Interviewer: The target is the addiction module toxin RelE from Candidatus Woesearchaeota: MVYFTDIQPTEHYLKEHEKDVTWDKVVEIIFTTKDPRKKGNRFEIEKHGYYVLFEIKNKVLYVINAKKL

The starting nanobody, numbered sequentially along its chain, is: QVQLQESGGGLVQAGGSLRLSCTVSGRTSNTLLTGWFRQAAGKGREFVAAMNAGSGNTYHTDSVKGRFTISKDSAKNTMYLQMNSLKPEDTAVYYCAHQRALFTDSGLTFEVNWGQGTQVTVSS

In silico complex, binder last:
């Protein structure tokens, strides 16, 4: 069993997506999600009209994309 | 398997302050986020603030930034919400929440546990 305890934005999220979905909203979405969907080596959440894409590296959750649907 | 107990709620005048406490017990390995939500009468549950267990970074919804501060005392397994400059619209039941991250062969699951809630009432 692998665990992680940190959430960080990627540079791509900061450049391309933070203007559309704030970091605090991303954290809220993750906090209220039970079962993110596996997409290859990444994970995605669709919840309350939002989309979040993230990956896990070195025990850290890195947010790649966030969009309002 | 994780139990949360809130305390510190009550009645306070607008402009006043309260500090809420949340004691976390049970199985706390793999904790990702701890935090606070609130629910006003007749409304849905709303995110207030969170803390990342690893980094200690904090996050606050816009309506409470500058007024509310989340913190923790790791020796006591207790998380706090300091609420200053309270307004009548802050009136709600406040819930602490605890999220574990579980990564298995079948995928990733987040397990969220909730306290029973503590009432905060802000009078004008």

Designer: Every structure and binding effect here comes from computation rather than measurement.

Interviewer: What does L33Y/Y59F do to the nanobody?

Designer: The pair is predicted to be very harmful. In CDR1, Y33 meets the same hydrophobic target residues as leucine, I7, V27 and F31. In CDR2, F59 keeps tyrosine's contacts with target W23 and V27. The contacts don't explain the drop, though a bulky, polar tyrosine may fit poorly at 33.

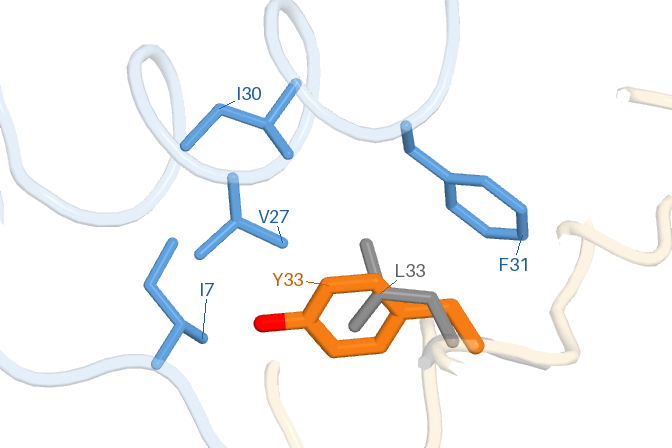
L33Y beside target I7, V27, I30 and F31, with the old side chain gray, the new one orange and the target blue, as in all close-ups. Dashes in these pictures mark polar contacts in a single prediction; some don't hold up in repeat predictions, and the text doesn't count them.

Interviewer: And Y59D/F103L?

Designer: This candidate is predicted to bind more tightly and becomes the baseline. D59 leaves target W23 and V27 for D24, which loses its salt bridge to binder K65. In CDR3, L103 retains target V2 and F43, adds F4, and forms a backbone hydrogen bond with V2. Binder N52 shifts its hydrogen bonding from target T5 to D6 and I7. Closer pairing with that strand may outweigh bringing like charges together.

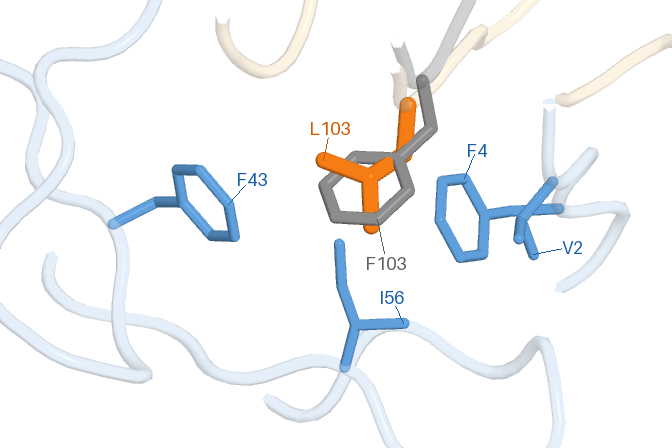
F103L with target V2, F4, F43 and I56.

Interviewer: How does S55T/F110Y fare?

Designer: It is much less likely to bind, by the model. In CDR2, threonine loses serine's hydrogen bond to target D6. In CDR3, Y110 keeps the backbone bond to target K34 and contacts with I30, T33 and P36, but loses L61. A hydroxyl may be unwelcome in that largely hydrophobic pocket, although either replacement could be responsible.

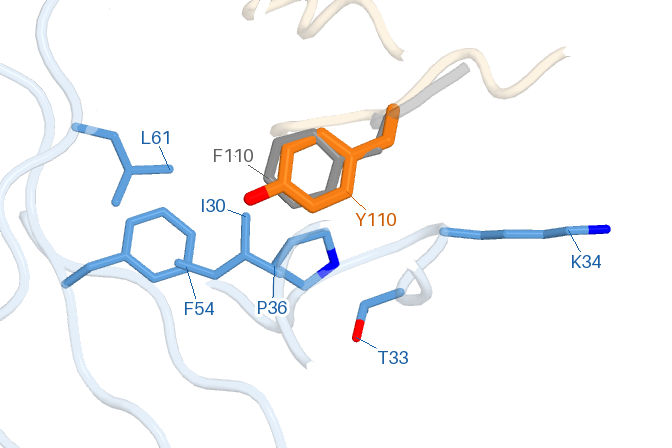
F110Y among target I30, T33, K34, P36, F54 and L61.

Interviewer: What about N30W/S55T?

Designer: The model predicts weaker binding. Tryptophan in CDR1 lies against target Y3, as asparagine does, so its extra bulk finds no new partner. T55 again gives up the hydrogen bond to target D6, merely grazing it, T5 and Q8. That lost bond is a plausible cost.

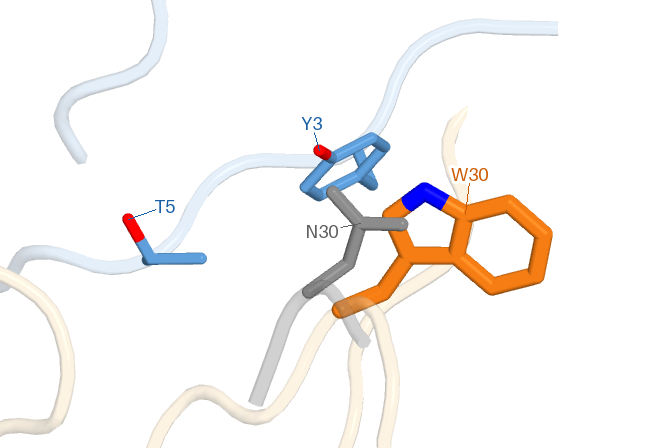
N30W near target Y3 and T5.

Interviewer: What happens with G35N/L102A?

Designer: Binding becomes far less likely, by the model, and the complex cannot be placed reliably. In the baseline, G35 in CDR1 sits just within reach of target F31, and L102 in CDR3 rests against target M1. Asparagine might crowd the former site, while alanine offers the latter little hydrophobic surface.

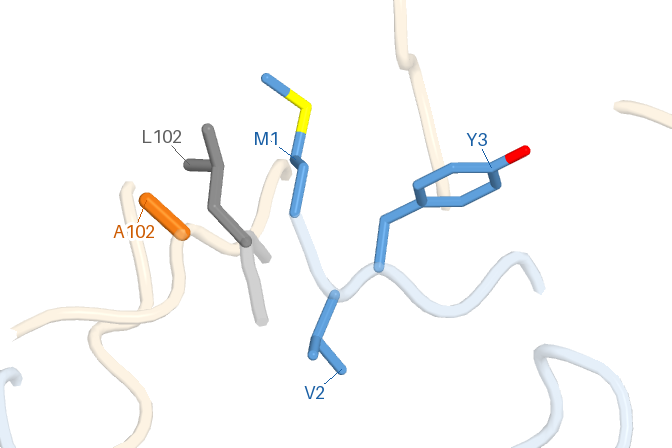
L102A beside target M1, V2 and Y3.

Interviewer: And N30G/L103F?

Designer: It is predicted to be harmless, with no clear gain, so the baseline stays. G30 only brushes target Y3 and F4. F103 keeps the backbone bond to target V2 and contacts with V2, F4 and F43, and also reaches I56. That bond therefore doesn't require leucine, and either hydrophobic side chain seems acceptable.

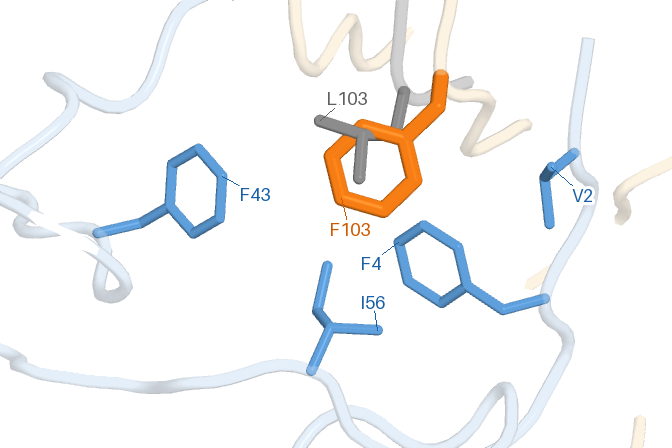
L103F with target V2, F4, F43 and I56.

Interviewer: What comes of T31R/L32Y, both in CDR1?

Designer: The candidate is predicted to bind far more weakly. Threonine lightly touches target F4 and T5, whereas arginine finds no stable partner. Y32 keeps leucine's contacts with target F4, T5 and I7 but loses D6, and binder L33 lets go of target V27. Together, the larger side chains may unsettle the loop.

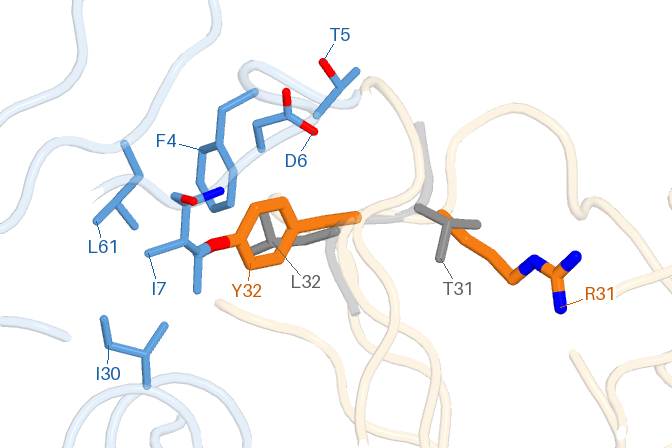
T31R/L32Y near target F4, T5, D6, I7, I30 and L61.

Interviewer: How about L32G/G54P?

Designer: These replacements are predicted to be strongly harmful. G32 makes a backbone bond with target F4 but gives up leucine's packing along F4 to I7. In CDR2, P54 touches target T5, but proline has no amide hydrogen, and glycine's backbone bond to T5 disappears. Binder L103 also loses its bond to target V2. The hold on this stretch apparently loosens at several points.

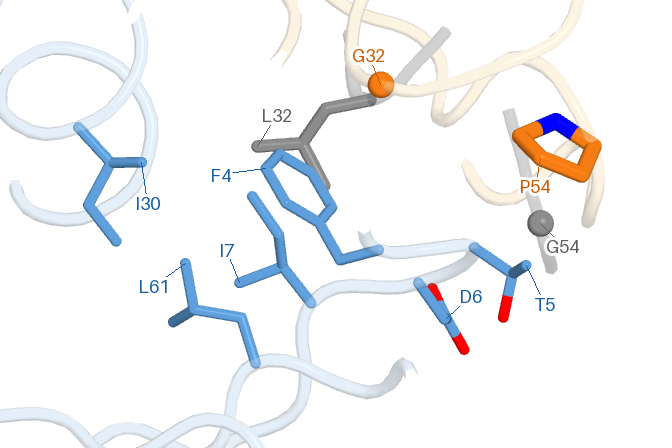
L32G/G54P near target F4, T5, D6, I7, I30 and L61.

Interviewer: What does L102I/L108E do in CDR3?

Designer: It makes binding much less likely, by the model, leaving no dependable picture of the complex. In the baseline, L102 touches target M1, and L108 sits among target F4, P36, F43, F54 and I56. Burying a charge in that hydrophobic pocket is the likelier problem, although isoleucine's effect isn't separated out.

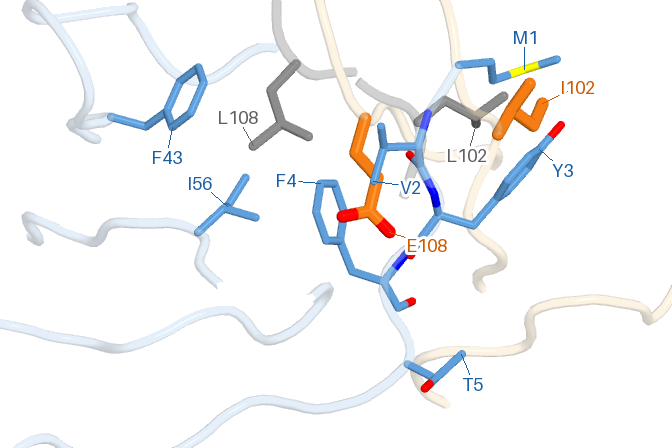
L102I/L108E laid onto the earlier design's pose, with target M1, V2, Y3, F4, T5, F43 and I56.

Interviewer: And T109A/F110L, in the same loop?

Designer: Predicted binding is about unchanged, and the baseline stands. A109 loses threonine's hydrogen bond to target D35. L110 loses target I30 and L61 but keeps T33, P36 and the backbone bond to K34. New hydrogen bonds from binder D59 to target W23 and binder T61 to target D24 may compensate.

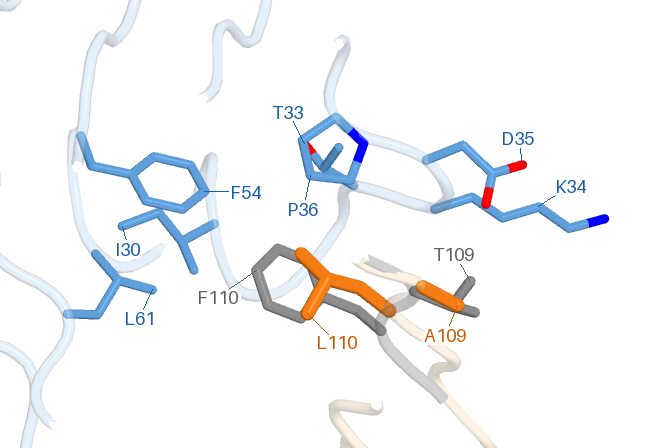
T109A/F110L with target I30, T33, K34, D35, P36, F54 and L61.

Interviewer: What if the pair is A50P/F110L?

Designer: That is predicted to be harmful. L110 sheds the same contacts as before. In CDR2, proline meets target V27 instead of alanine's partner, F31, and binder L32 and L33 both lose target I7. Since F110L is tolerated alongside T109A, suspicion falls on the proline, which may shift the neighboring loops.

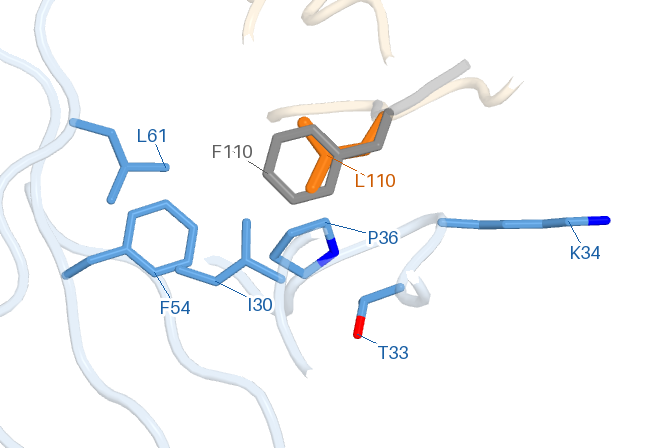
F110L among target I30, T33, K34, P36, F54 and L61.

Interviewer: How does L32Y/L108F turn out?

Designer: It is more likely to bind, by the model, and becomes the baseline. Y32 leaves target F4, reaches K59 and L61, and hydrogen-bonds to the backbone of K59. Binder N30 also switches from target Y3 to K59. F108 loses target F4 but keeps P36, F43, F54 and I56, where an aromatic ring may fill the space better. Tyrosine at 32 fares badly alongside R31, so its value may depend on its neighbors, or F108 may supply the gain.

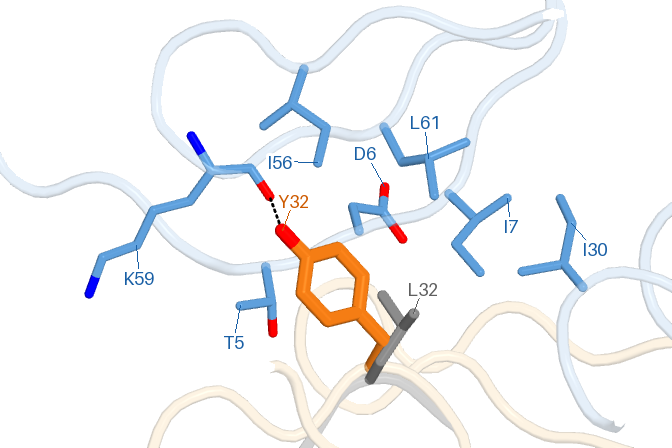
L32Y with target T5, D6, I7, I30, I56, K59 and L61.

Interviewer: What about N30F/L102F?

Designer: Much weaker binding is predicted. F30 trades asparagine's hydrogen bond with target K59 for contact with M1 and Y3. F102 also reaches target M1, where this baseline's leucine has no lasting contact. Meanwhile, binder Y32 loses target K59, and binder T31 loses its bond to target T5. The new rings may compete for the target's N-terminus and pull CDR1 out of position.

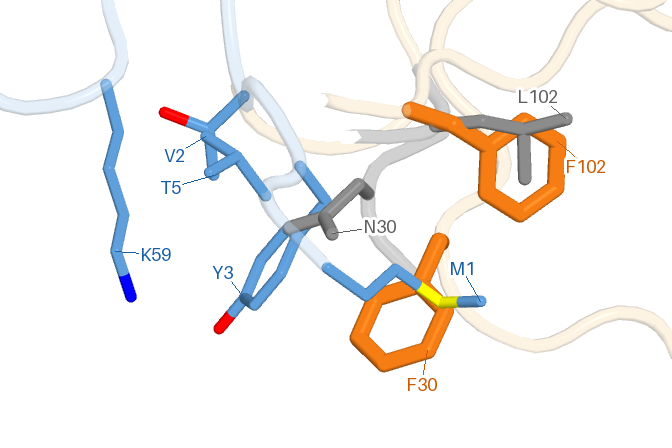
N30F/L102F near target M1, V2, Y3, T5 and K59.

Interviewer: And S55R/A97G?

Designer: The combination is predicted to be very harmful. Arginine replaces serine's hydrogen bond to target D6 with a salt bridge, while glycine in CDR3 nearly loses alanine's contact with target F31. A salt bridge near solvent often adds little, and may not make up for a gap beside F31 and a more flexible backbone.

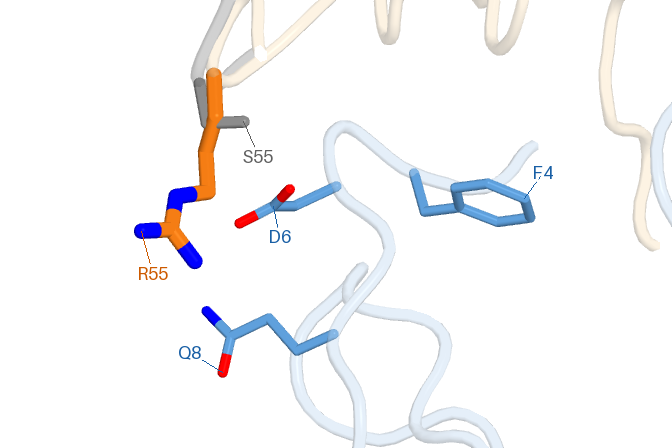
S55R with target F4, D6 and Q8.

Interviewer: What follows from L33I/A97P?

Designer: The candidate is far less likely to bind, by the model, and yields no trustworthy arrangement. Baseline L33 and A97 both touch target F31, with L33 also meeting I7 and V27. Isoleucine branches closer to the backbone and proline constrains it, so either could distort the surface that receives F31.

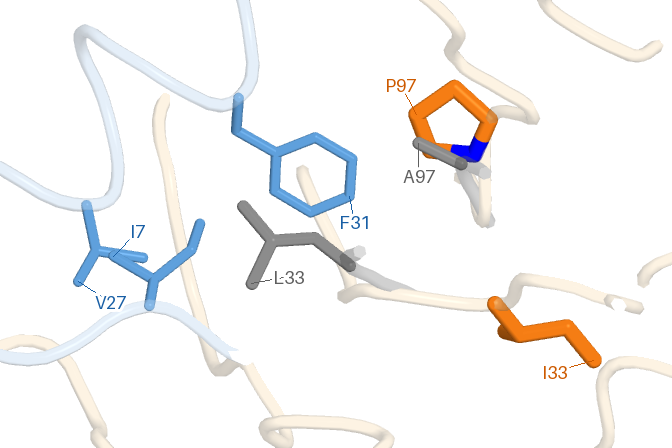
L33I/A97P laid onto the earlier design's pose, with target I7, V27 and F31.

Interviewer: How does F108L/F110I compare?

Designer: It is predicted to bind much more weakly. L108 keeps the ring's partners and regains target F4. I110 holds target P36 and the backbone bond to K34 but loses I30 and T33, and CDR1 loses its hydrogen bonds to target K59 and T5. Leucine at 110 retains T33 and can be tolerated, so isoleucine's shape may matter, as may removing both rings together.

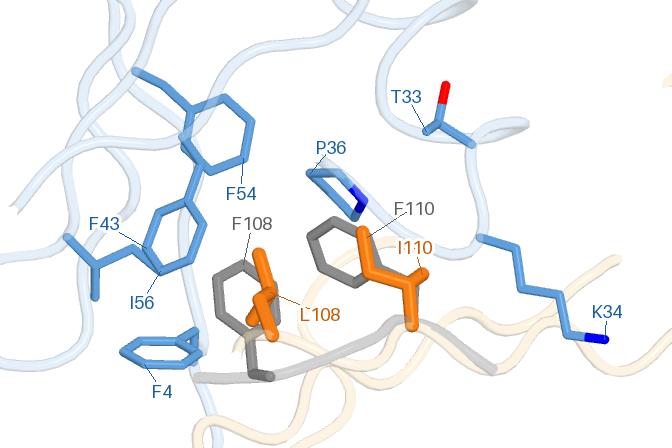
F108L/F110I with target F4, T33, K34, P36, F43, F54 and I56.

Interviewer: What about S55T/S106G?

Designer: A large drop in binding is predicted. This time T55 preserves the hydrogen bond to target D6, so losing that bond cannot explain every setback involving threonine. In CDR3, glycine gives up only serine's faint contact with target K38, and binder Y32 slips off target K59. These small changes don't account for the result, though glycine could loosen the loop.

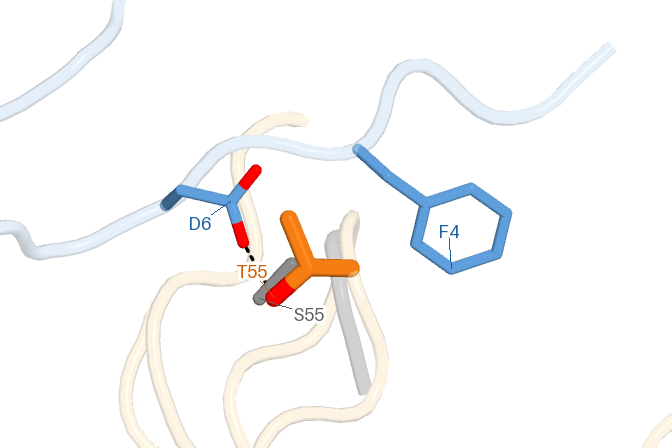
S55T beside target F4 and D6.

Interviewer: And Y32L/L102F?

Designer: The pair is predicted to be helpful and becomes the baseline. L32 keeps target T5, D6 and I7 while releasing K59 and L61. F102 lies against target M1 and Y3, where leucine makes no consistent contact. Binder N30 returns to target Y3, and binder N52 takes over from S55 in bonding to target D6. Given its poor showing with F30 and Y32, F102 may need smaller CDR1 residues to settle against the N-terminus.

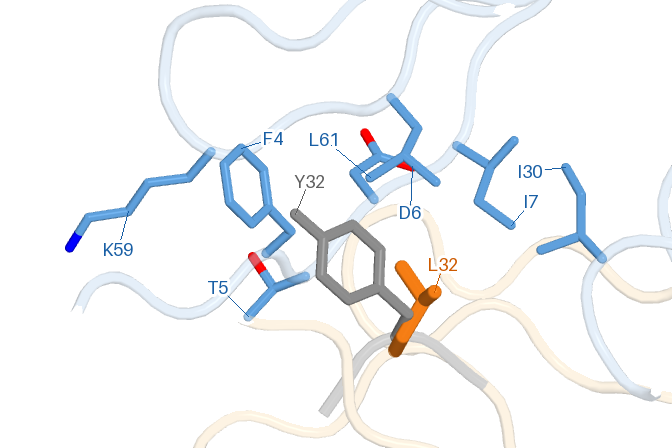
Y32L with target F4, T5, D6, I7, I30, K59 and L61.

Interviewer: Which design comes out best overall?

Designer: That last candidate, carrying Y59D/L102F/F103L/L108F. It is predicted to bind far more tightly than the starting nanobody, with a confidently modelled interface.

Its sequence is: QVQLQESGGGLVQAGGSLRLSCTVSGRTSNTLLTGWFRQAAGKGREFVAAMNAGSGNTDHTDSVKGRFTISKDSAKNTMYLQMNSLKPEDTAVYYCAHQRAFLTDSGFTFEVNWGQGTQVTVSS

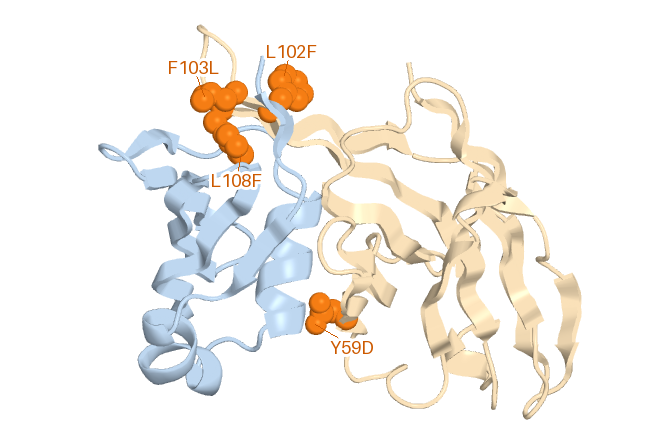
The whole final complex, with the target pale blue, the binder pale orange and side chains that differ from the start as orange spheres.

Interviewer: So what does this target want from a binder?

Designer: The predictions favor hydrophobic packing supported by backbone hydrogen bonds, though paired replacements leave individual contributions uncertain. Binder F108 sits among target F4, P36, F43, F54, I56 and L61, a pocket that seems to want a large nonpolar side chain. Binder F110 extends that packing to target I30 and bonds to the backbone of K34, with leucine sometimes tolerated instead.

Along the target's N-terminal stretch, they favor backbone bonds from binder L103, A101 and G54 to target V2, F4 and T5, respectively. Position 103 accepts leucine or phenylalanine, and an aromatic 102 suits target M1 and Y3 when the binder has N30 and L32. Binder N52 supplies a polar partner for target D6, and serine is the safest choice at 55. At the target's helix, they favor keeping binder L33, A50 and A97 around F31, with G35 nearby. Binder D59 accompanies a gain, but its contacts don't show why.

The predictions argue against charge at 108, tyrosine or isoleucine at 33 or 110, proline at 50, 54 or 97, glycine at 32 or 97, and bulky residues at 30 or 31.